# Reading a nanobody interface one variant at a time

The target is a bacterial carrier domain-containing protein.

Target sequence: MTDTKTNPQGAIAAFMTRSFDGAKIEPDQDIFEAGYGNSMFAMQLVAFVESHFGLDIEAEDLEIDNFRSINRVAALVARKQAMAAA

Starting nanobody, numbered sequentially along the chain: EVQLVESGGGVVQPGGSLRLSCAASGFTGMVLRMYWYRQAAGIERELIASISRRGQTKYVDSVKGRFTISRDNSENTMYLQMNSLRAEDTGLYYCARLDIDFGDDYYDLFRLRDYWGQGTLVTVSS

Predicted structure:
């Protein structure tokens, strides 16, 4: 269940923790450079963001900087939610 | 080896209907958005409808209420239902598809690729 009243960071952190078998992922840690993420995870992460937050990821959103860490994904989600509310 | 193949075009009278299909095969990437374009003689190709992964649809004003874009659950076939056709709807109709092709290169993880069909002709005349 998506909780739009809370910071998206928590949902994203939970997703990453599940995806990496409970590994502790720091909020600013680059998961691709650290070796946790790969192409399969990148696809799963995009699908998760779309499904969980009810958002459409568009071509301009698809930059690795937007998906590198829990905090970066949370920032992308927040921006897209703000655009949808305007 | 990837293919987009349109079908369903033909000759129809004003007020008539046609259903266009766009069959996709050979794709391994994740579809981001699918589109219908049309091109009348002497005019630039015009985007007329699109559908996102989540099923969000968008239409240009000239077709709203008359055309419906949809796709099947497999995401391998897209449709354009065209009702209340008018002479100005005559043209070559193309399907297009924007994919994410996820690479293994750290600096090139997201590759955007667009694909086009060859078009199907729709003629609206009395």
């Amino acid at each position: 269940m998506t909780d739009t009243k809370t910071n998206p960071q928590g949902a994203i952190a939970a997703f990453m923790t599940r995806s990496f078998d409970g590994a502790k992922i720091e909020p600013d840690q680059d998961i691709f450079e650290a070796g946790y993420g790969n192409s399969m995870f990148a696809m799963q992460l995009v699908a998760f963001v779309e499904s969980h937050f009810g958002l459409d990821i568009e071509a301009e959103d698809l930059e690795i900087d937007n998906f590198r860490s829990i905090n970066r994904v949370a920032a992308l989600v927040a921006r897209k939610q703000a655009m949808a509310a305007a | 080896e990837v293919q987009l193949v349109e079908s369903g075009g033909g000759v129809v009278q004003p007020g008539g209907s046609l259903r266009l299909s766009c069959a996709a095969s050979g794709f391994t990437g994740m579809v981001l958005r699918m589109y219908w374009y049309r091109q009348a003689a002497g005019i630039e190709r015009e985007l007329i409808a699109s559908i996102s992964r989540r099923g969000q649809t968008k239409y240009v004003d000239s077709v709203k209420g008359r055309f419906t874009i949809s796709r099947d659950n497999s995401e391998n076939t897209m449709y354009l239902q065209m009702n209340s056709l008018r002479a100005e709807d005559t043209g070559l109709y193309y399907c297009a598809r924007l994919d994410i092709d996820f690479g293994d290169d750290y600096y090139d993880l997201f590759r955007l690729r667009d694909y086009w069909g060859q078009g199907t002709l729709v003629t609206v005349s009395s």

All structures and outcomes described here are computed predictions, not laboratory measurements.

## 1. What does R33→K + Y106→L do?

The calculation ranks this variant about level with the start, which remains the parent sequence. In the binder's CDR1, lysine keeps arginine's positive charge and its salt bridge to target E58. In CDR3, Y106 rests against target F32 and E33, while leucine rests against F32 and I64. Both replacements preserve part of the original chemistry, which may be why the pair is tolerated.

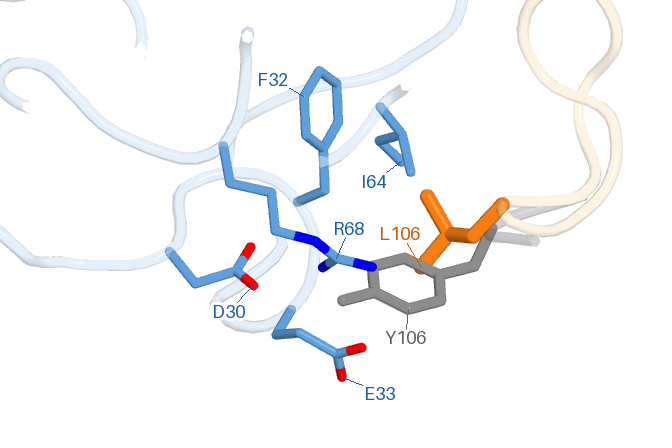
Y106→L near target D30, F32, E33, I64 and R68, with the old side chain in gray, the new one in orange and target residues in blue. The close-ups each come from a single predicted structure, whose polar contacts are dashed; some don't hold up in repeat predictions, and the text doesn't count them.

## 2. How does R53→M fare?

It is neither favored nor disfavored, and the parent sequence stays. R53 in CDR2 forms a salt bridge with E50 on a target helix, whereas uncharged methionine finds no lasting partner. That ion pair seems to contribute little, as is common when water competes for the charges.

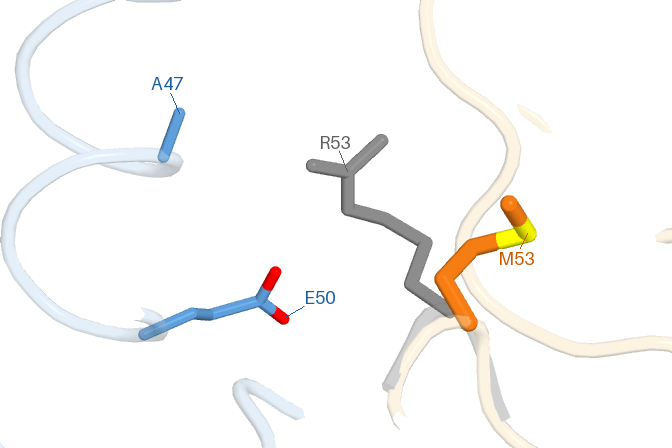
R53→M beside target A47 and E50.

## 3. What happens with L109→E?

The calculation disfavors it, so leucine stays. L109 in CDR3 nestles among target F32, A42 and I64, all nonpolar. With glutamate there, the binder cannot be placed reliably on the target. A likely reason is the cost of stripping water from a charge that this patch cannot compensate.

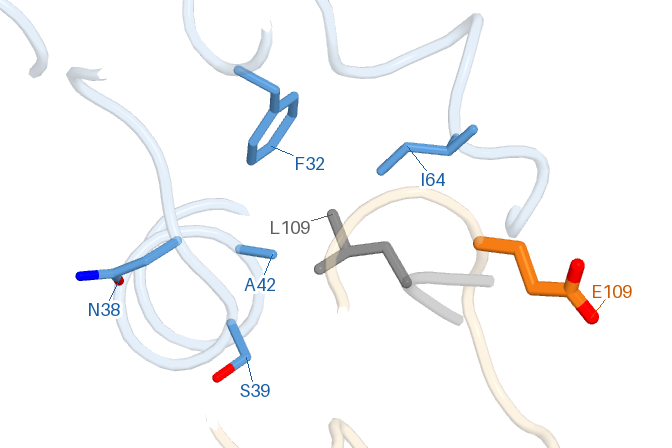
L109→E with target F32, N38, S39, A42 and I64.

## 4. Does F102→M change the ranking?

Yes, this variant is favored and becomes the parent sequence. F102 in CDR3 lies against target S39 and M43, while the more flexible methionine reaches S39 and M40. Binder L32 also loses its contact with target A59. Both side chains offer nonpolar surface to this part of the target, and the contacts do not clearly explain the preference.

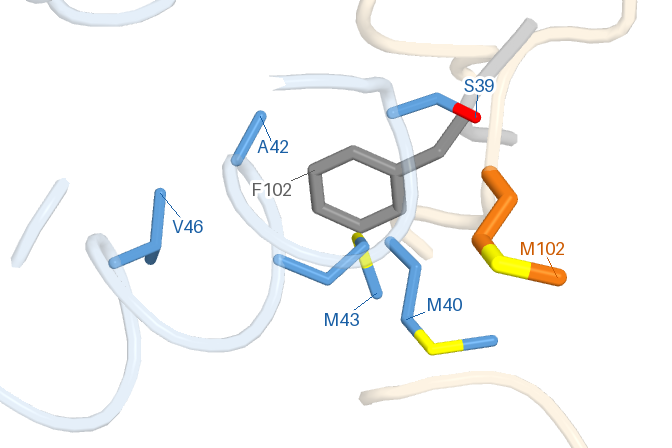
F102→M among target S39, M40, A42, M43 and V46.

## 5. What comes of L109→K + L112→Y?

The pair is strongly disfavored and is dropped. In the parent sequence, L109 touches target F32, S39, A42 and I64, and its CDR3 neighbor L112 covers target A59 and L62. The variant yields no trustworthy arrangement of the two proteins. Variants with either charge at 109 now rank lower, consistent with a need for a nonpolar residue, though the bulkier tyrosine at 112 may share the blame.

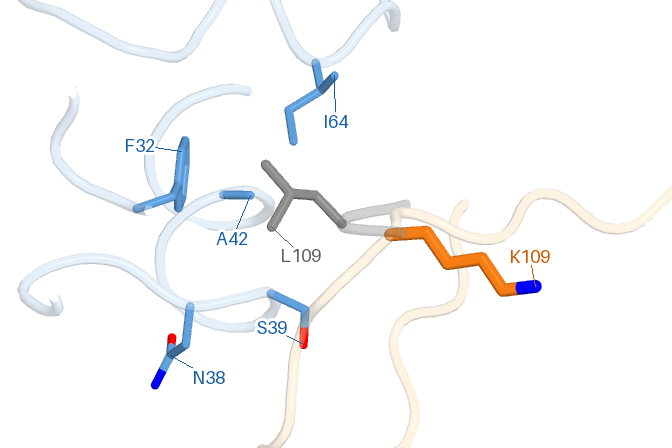
L109→K, with the variant overlaid on the parent's pose, near target F32, N38, S39, A42 and I64.

## 6. Where does G103→K rank?

It is disfavored by the calculation, and glycine is kept. Either residue at this CDR3 position forms a hydrogen bond to target S39 through its backbone. The variant even adds contacts, from binder L32 to target A59 and from binder M102 to target M43. The contacts therefore do not explain the drop; perhaps a long, charged side chain suits this part of the loop poorly.

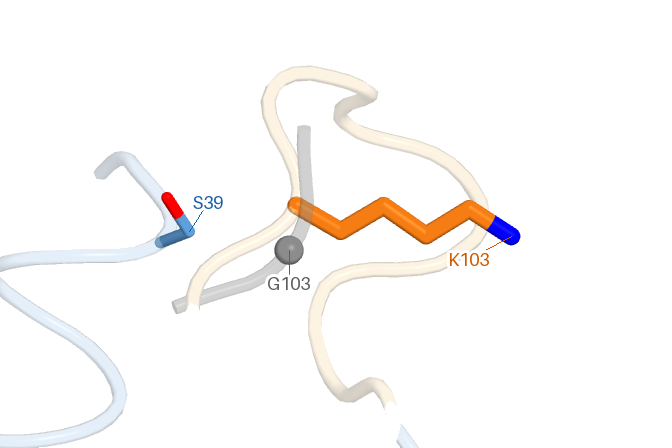
G103→K next to target S39.

## 7. What is the effect of S52→T?

The calculation shows no real preference, so the parent sequence is unchanged. In CDR2, serine and threonine both lean on target D56 and form a hydrogen bond with it. Binder R33 and R54 gain hydrogen bonds to the target backbone at I57 and G54, respectively, and R54 gains a salt bridge to target D56. Meanwhile, binder M30 and I100 lose touch with target M43, possibly offsetting those gains.

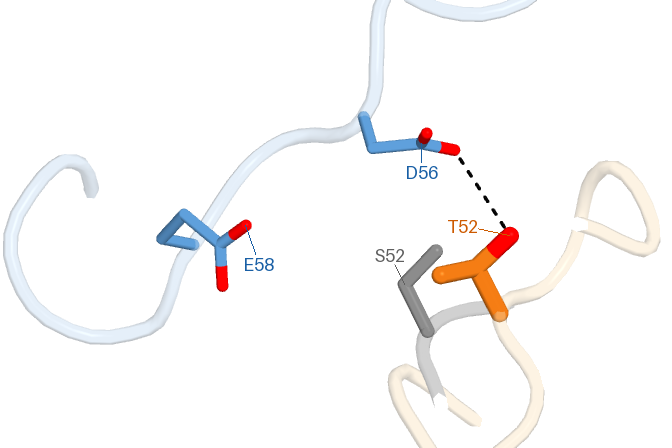
S52→T beside target D56 and E58.

## 8. How does G29→Q + M102→F compare?

The calculation favors this pair, and both replacements are carried forward. In CDR1, G29 has no stable partner, while glutamine grazes target M43. The restored F102 trades target M40 for A42, M43 and V46, a nonpolar helix face, and keeps S39. Elsewhere, binder D104 gains a hydrogen bond to target S39 and binder L32 meets target E58 and A59, although binder M30, I100 and F110 each lose a contact.

This variant differs from the start only by Q29, so glutamine appears useful alongside F102. Its faint contact hardly explains why.

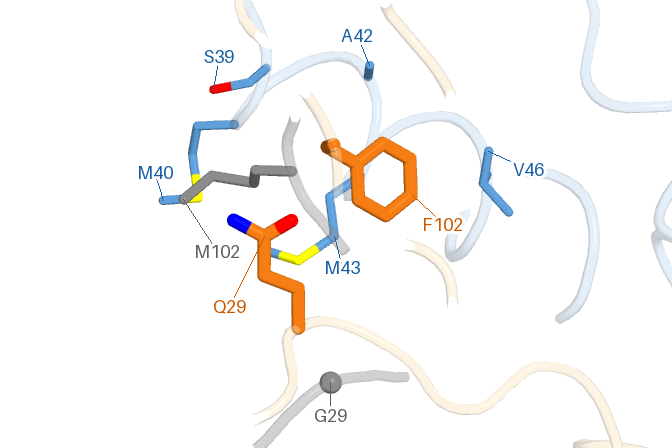
G29→Q + M102→F with target S39, M40, A42, M43 and V46.

## 9. Does G103→S change the ranking?

Not appreciably, and G103 stays. Glycine and serine both only brush target S39, and binder Y106 no longer rests against target D30. Glycine is thus not indispensable, and a small, neutral residue may be easier to accommodate here than lysine.

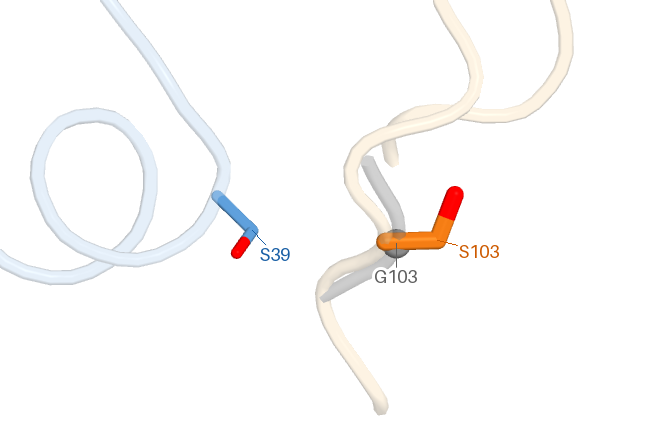
G103→S next to target S39.

## 10. What does F110→I do?

It is strongly disfavored, so phenylalanine remains. F110 in CDR3 sits against target L62, E63 and F67, and isoleucine keeps only L62 and F67. Binder Y106 also loses target I64, while binder Q56 picks up target D56. These are modest changes for so large a drop, but they suggest that hydrophobicity alone is insufficient and that the flat ring's shape matters.

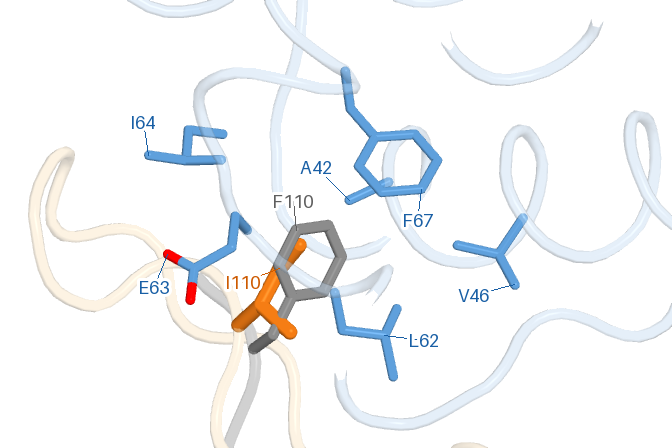
F110→I among target A42, V46, L62, E63, I64 and F67.

## 11. How does Y106→L + F110→W fare?

The calculation heavily disfavors the combination, and neither replacement is kept. Tryptophan retains F110's partners and adds target A42, I64 and a hydrogen bond to the backbone of L62. Leucine at 106 still touches target F32 and I64, but gives up tyrosine's contact with E33 and its hydrogen bonds to D30 and R68. Binder F102 loses target V46, and binder D104 loses its bond to target S39.

Since Y106→L is tolerated in variant 1, an oversized tryptophan is a plausible cause. The parent sequence differs, however, and neither replacement is tested alone.

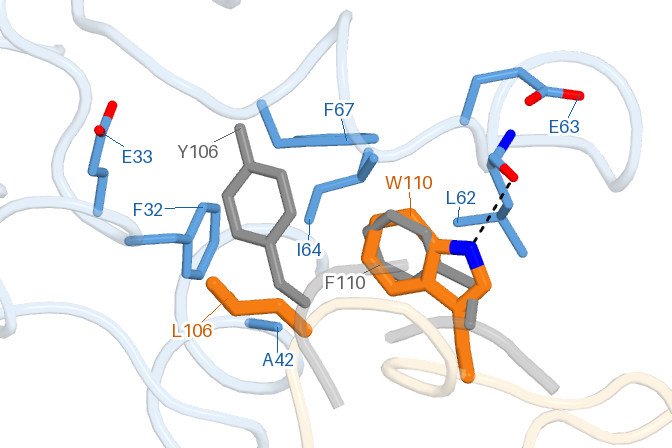
Y106→L + F110→W with target F32, E33, A42, L62, E63, I64 and F67.

## 12. What happens with M34→Q?

The ranking is essentially unchanged, and the parent sequence stands. Neither residue at this CDR1 position makes lasting contact with the target, which probably explains the indifference. The only addition is that binder S52 settles against target D56.

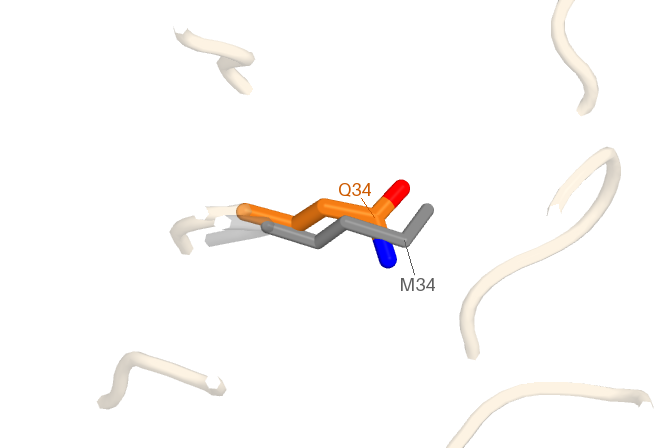
M34→Q, with no target residue close enough to be drawn.

## 13. Where does R33→I + F110→W rank?

It is disfavored by a wide margin and set aside. In the parent sequence, R33 pairs with target E58, and F110 contacts target L62, E63 and F67. The variant's placement is too uncertain for its contacts to be read. Isoleucine cannot form a salt bridge, and tryptophan appears in another poorly ranked variant, so either or both could be responsible.

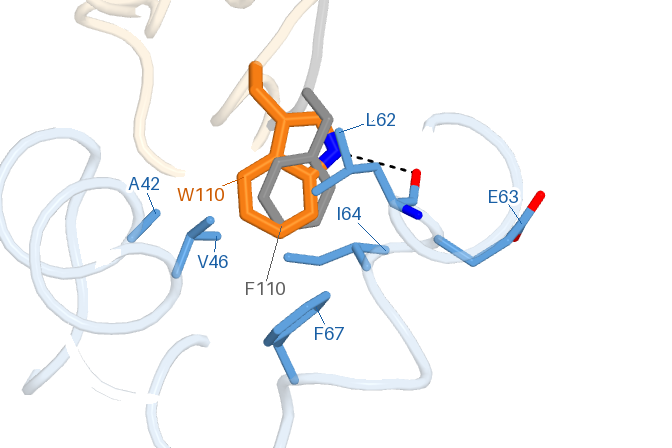
F110→W near target A42, V46, L62, E63, I64 and F67.

## 14. What comes of S52→A + Y106→T?

The calculation disfavors this pair, leaving the parent sequence in place. Alanine at 52 touches target D56 but lacks the hydroxyl with which serine bonds to it. Threonine at 106 reaches only target I64, losing tyrosine's contacts with D30, F32, E33 and R68. Binder R54 and L112 each shed a contact too. Both replacements remove hydrogen bonds, a plausible cost that cannot be assigned to just one.

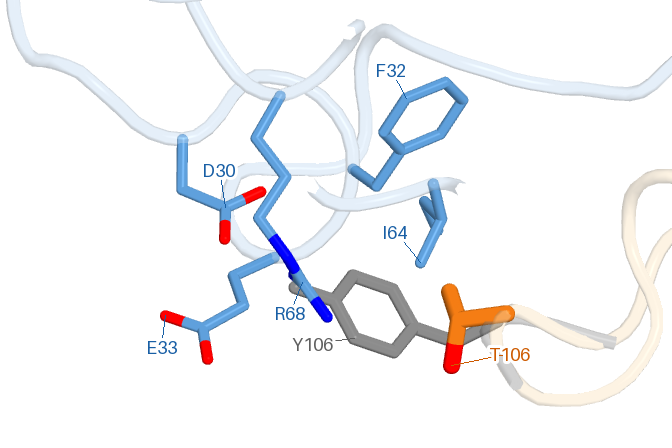
Y106→T with target D30, F32, E33, I64 and R68.

## 15. What does S52→T do in the current parent sequence?

Here it is favored by the calculation, and T52 is carried forward. Threonine keeps serine's hydrogen bond to target D56 and, with its extra methyl group, also presses against that residue. Binder R33 gains a hydrogen bond to the backbone of target I57. Binder R54 exchanges simple contact with target D56 for a salt bridge, and binder L32 loses target E58.

The same replacement is neutral in variant 7, where the binder has G29 and M102. Similar polar gains now come without lost contacts to target M43, which may account for the difference.

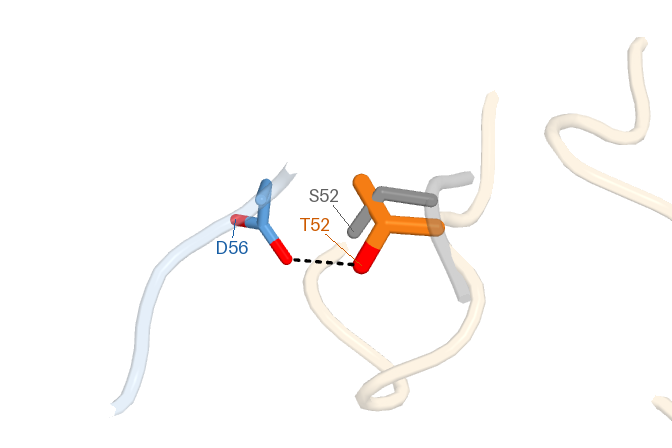
S52→T beside target D56.

## 16. What is the effect of Y107→P?

This variant is disfavored, so tyrosine stays. Y107 in CDR3 has no consistent target partner, and proline only skims target I64. Binder F110 gains target A42 and I64, but binder D104 loses its hydrogen bond to target S39 and binder Y106 no longer lies against target D30. Proline restricts the backbone and may shift the neighbors that make those contacts.

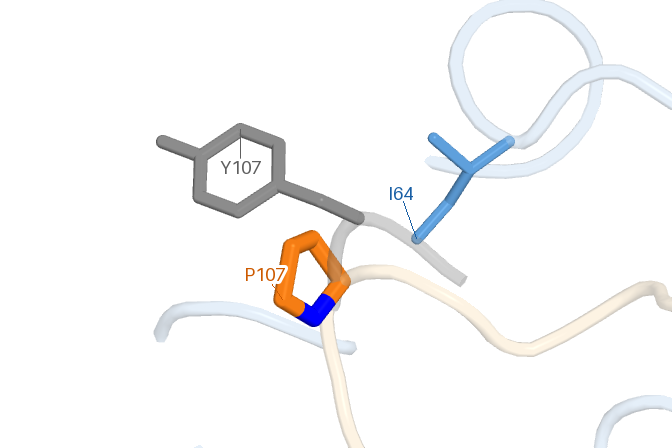
Y107→P near target I64.

## 17. How does D104→N compare?

The calculation treats the two about equally, and D104 is retained. Aspartate and asparagine at this CDR3 position both form a hydrogen bond with target S39. Serine is a neutral partner, so the negative charge appears unnecessary.

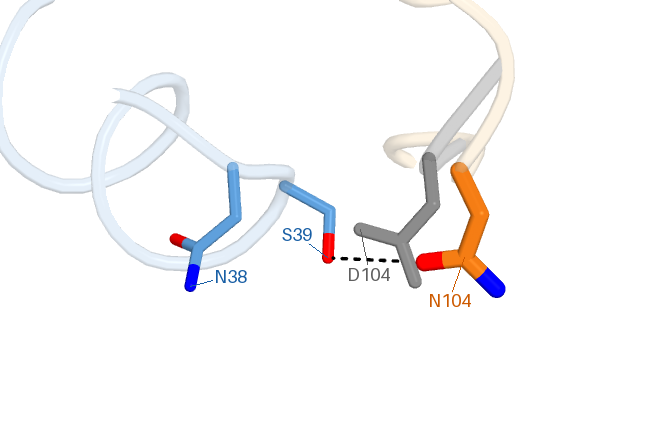
D104→N beside target N38 and S39.

## 18. Does Q29→P change the ranking?

Yes, it is disfavored, and glutamine remains. Proline loses Q29's light touch on target M43. Binder R33 also loses its bond to the backbone of target I57, and binder R53 no longer leans on target E50, although binder L32 gains target L62. The spread of these changes suggests that proline reshapes CDR1.

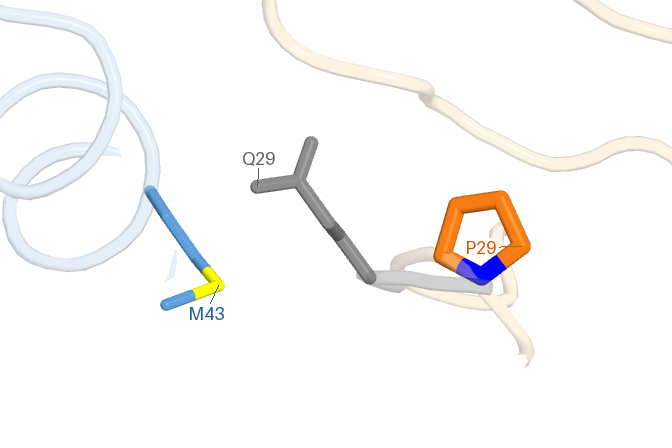
Q29→P near target M43.

## What does this target want from a binder?

The best design overall is variant 15, which differs from the start by G29→Q + S52→T. The calculation strongly favors it over the start, and its predicted interface is moderately confident.

Final sequence: EVQLVESGGGVVQPGGSLRLSCAASGFTQMVLRMYWYRQAAGIERELIASITRRGQTKYVDSVKGRFTISRDNSENTMYLQMNSLRAEDTGLYYCARLDIDFGDDYYDLFRLRDYWGQGTLVTVSS

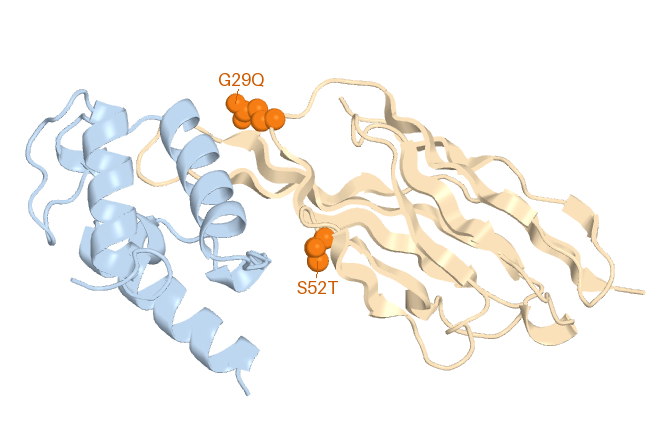
The whole final complex, with the target in pale blue, the binder in pale orange and side chains that differ from the start as orange spheres.

The predictions favor a nonpolar CDR3 surface fitted to the target's hydrophobic residues. The clearest preferences are leucine at 109, against target F32 and A42, and phenylalanine at 110, against target L62, E63 and F67. Position 102 accepts phenylalanine or methionine near target S39. Y106 adds a ring against target F32 and a hydrogen bond to target D30, though its own contribution is never isolated.

Around this core, the favored design is polar. Binder R33 and R54 pair with target E58 and D56, and T52 offers D56 a hydroxyl, with an advantage over serine that depends on the rest of the binder. Glutamine is preferred at 29, while either aspartate or asparagine serves at 104. Binder positions 34 and 53 tolerate the replacements tried.

The predictions argue against a charge at 109, lysine at 103, isoleucine and probably tryptophan at 110, and proline at 29 or 107. They also disfavor giving up the hydrogen bonds at 52 and 106 together.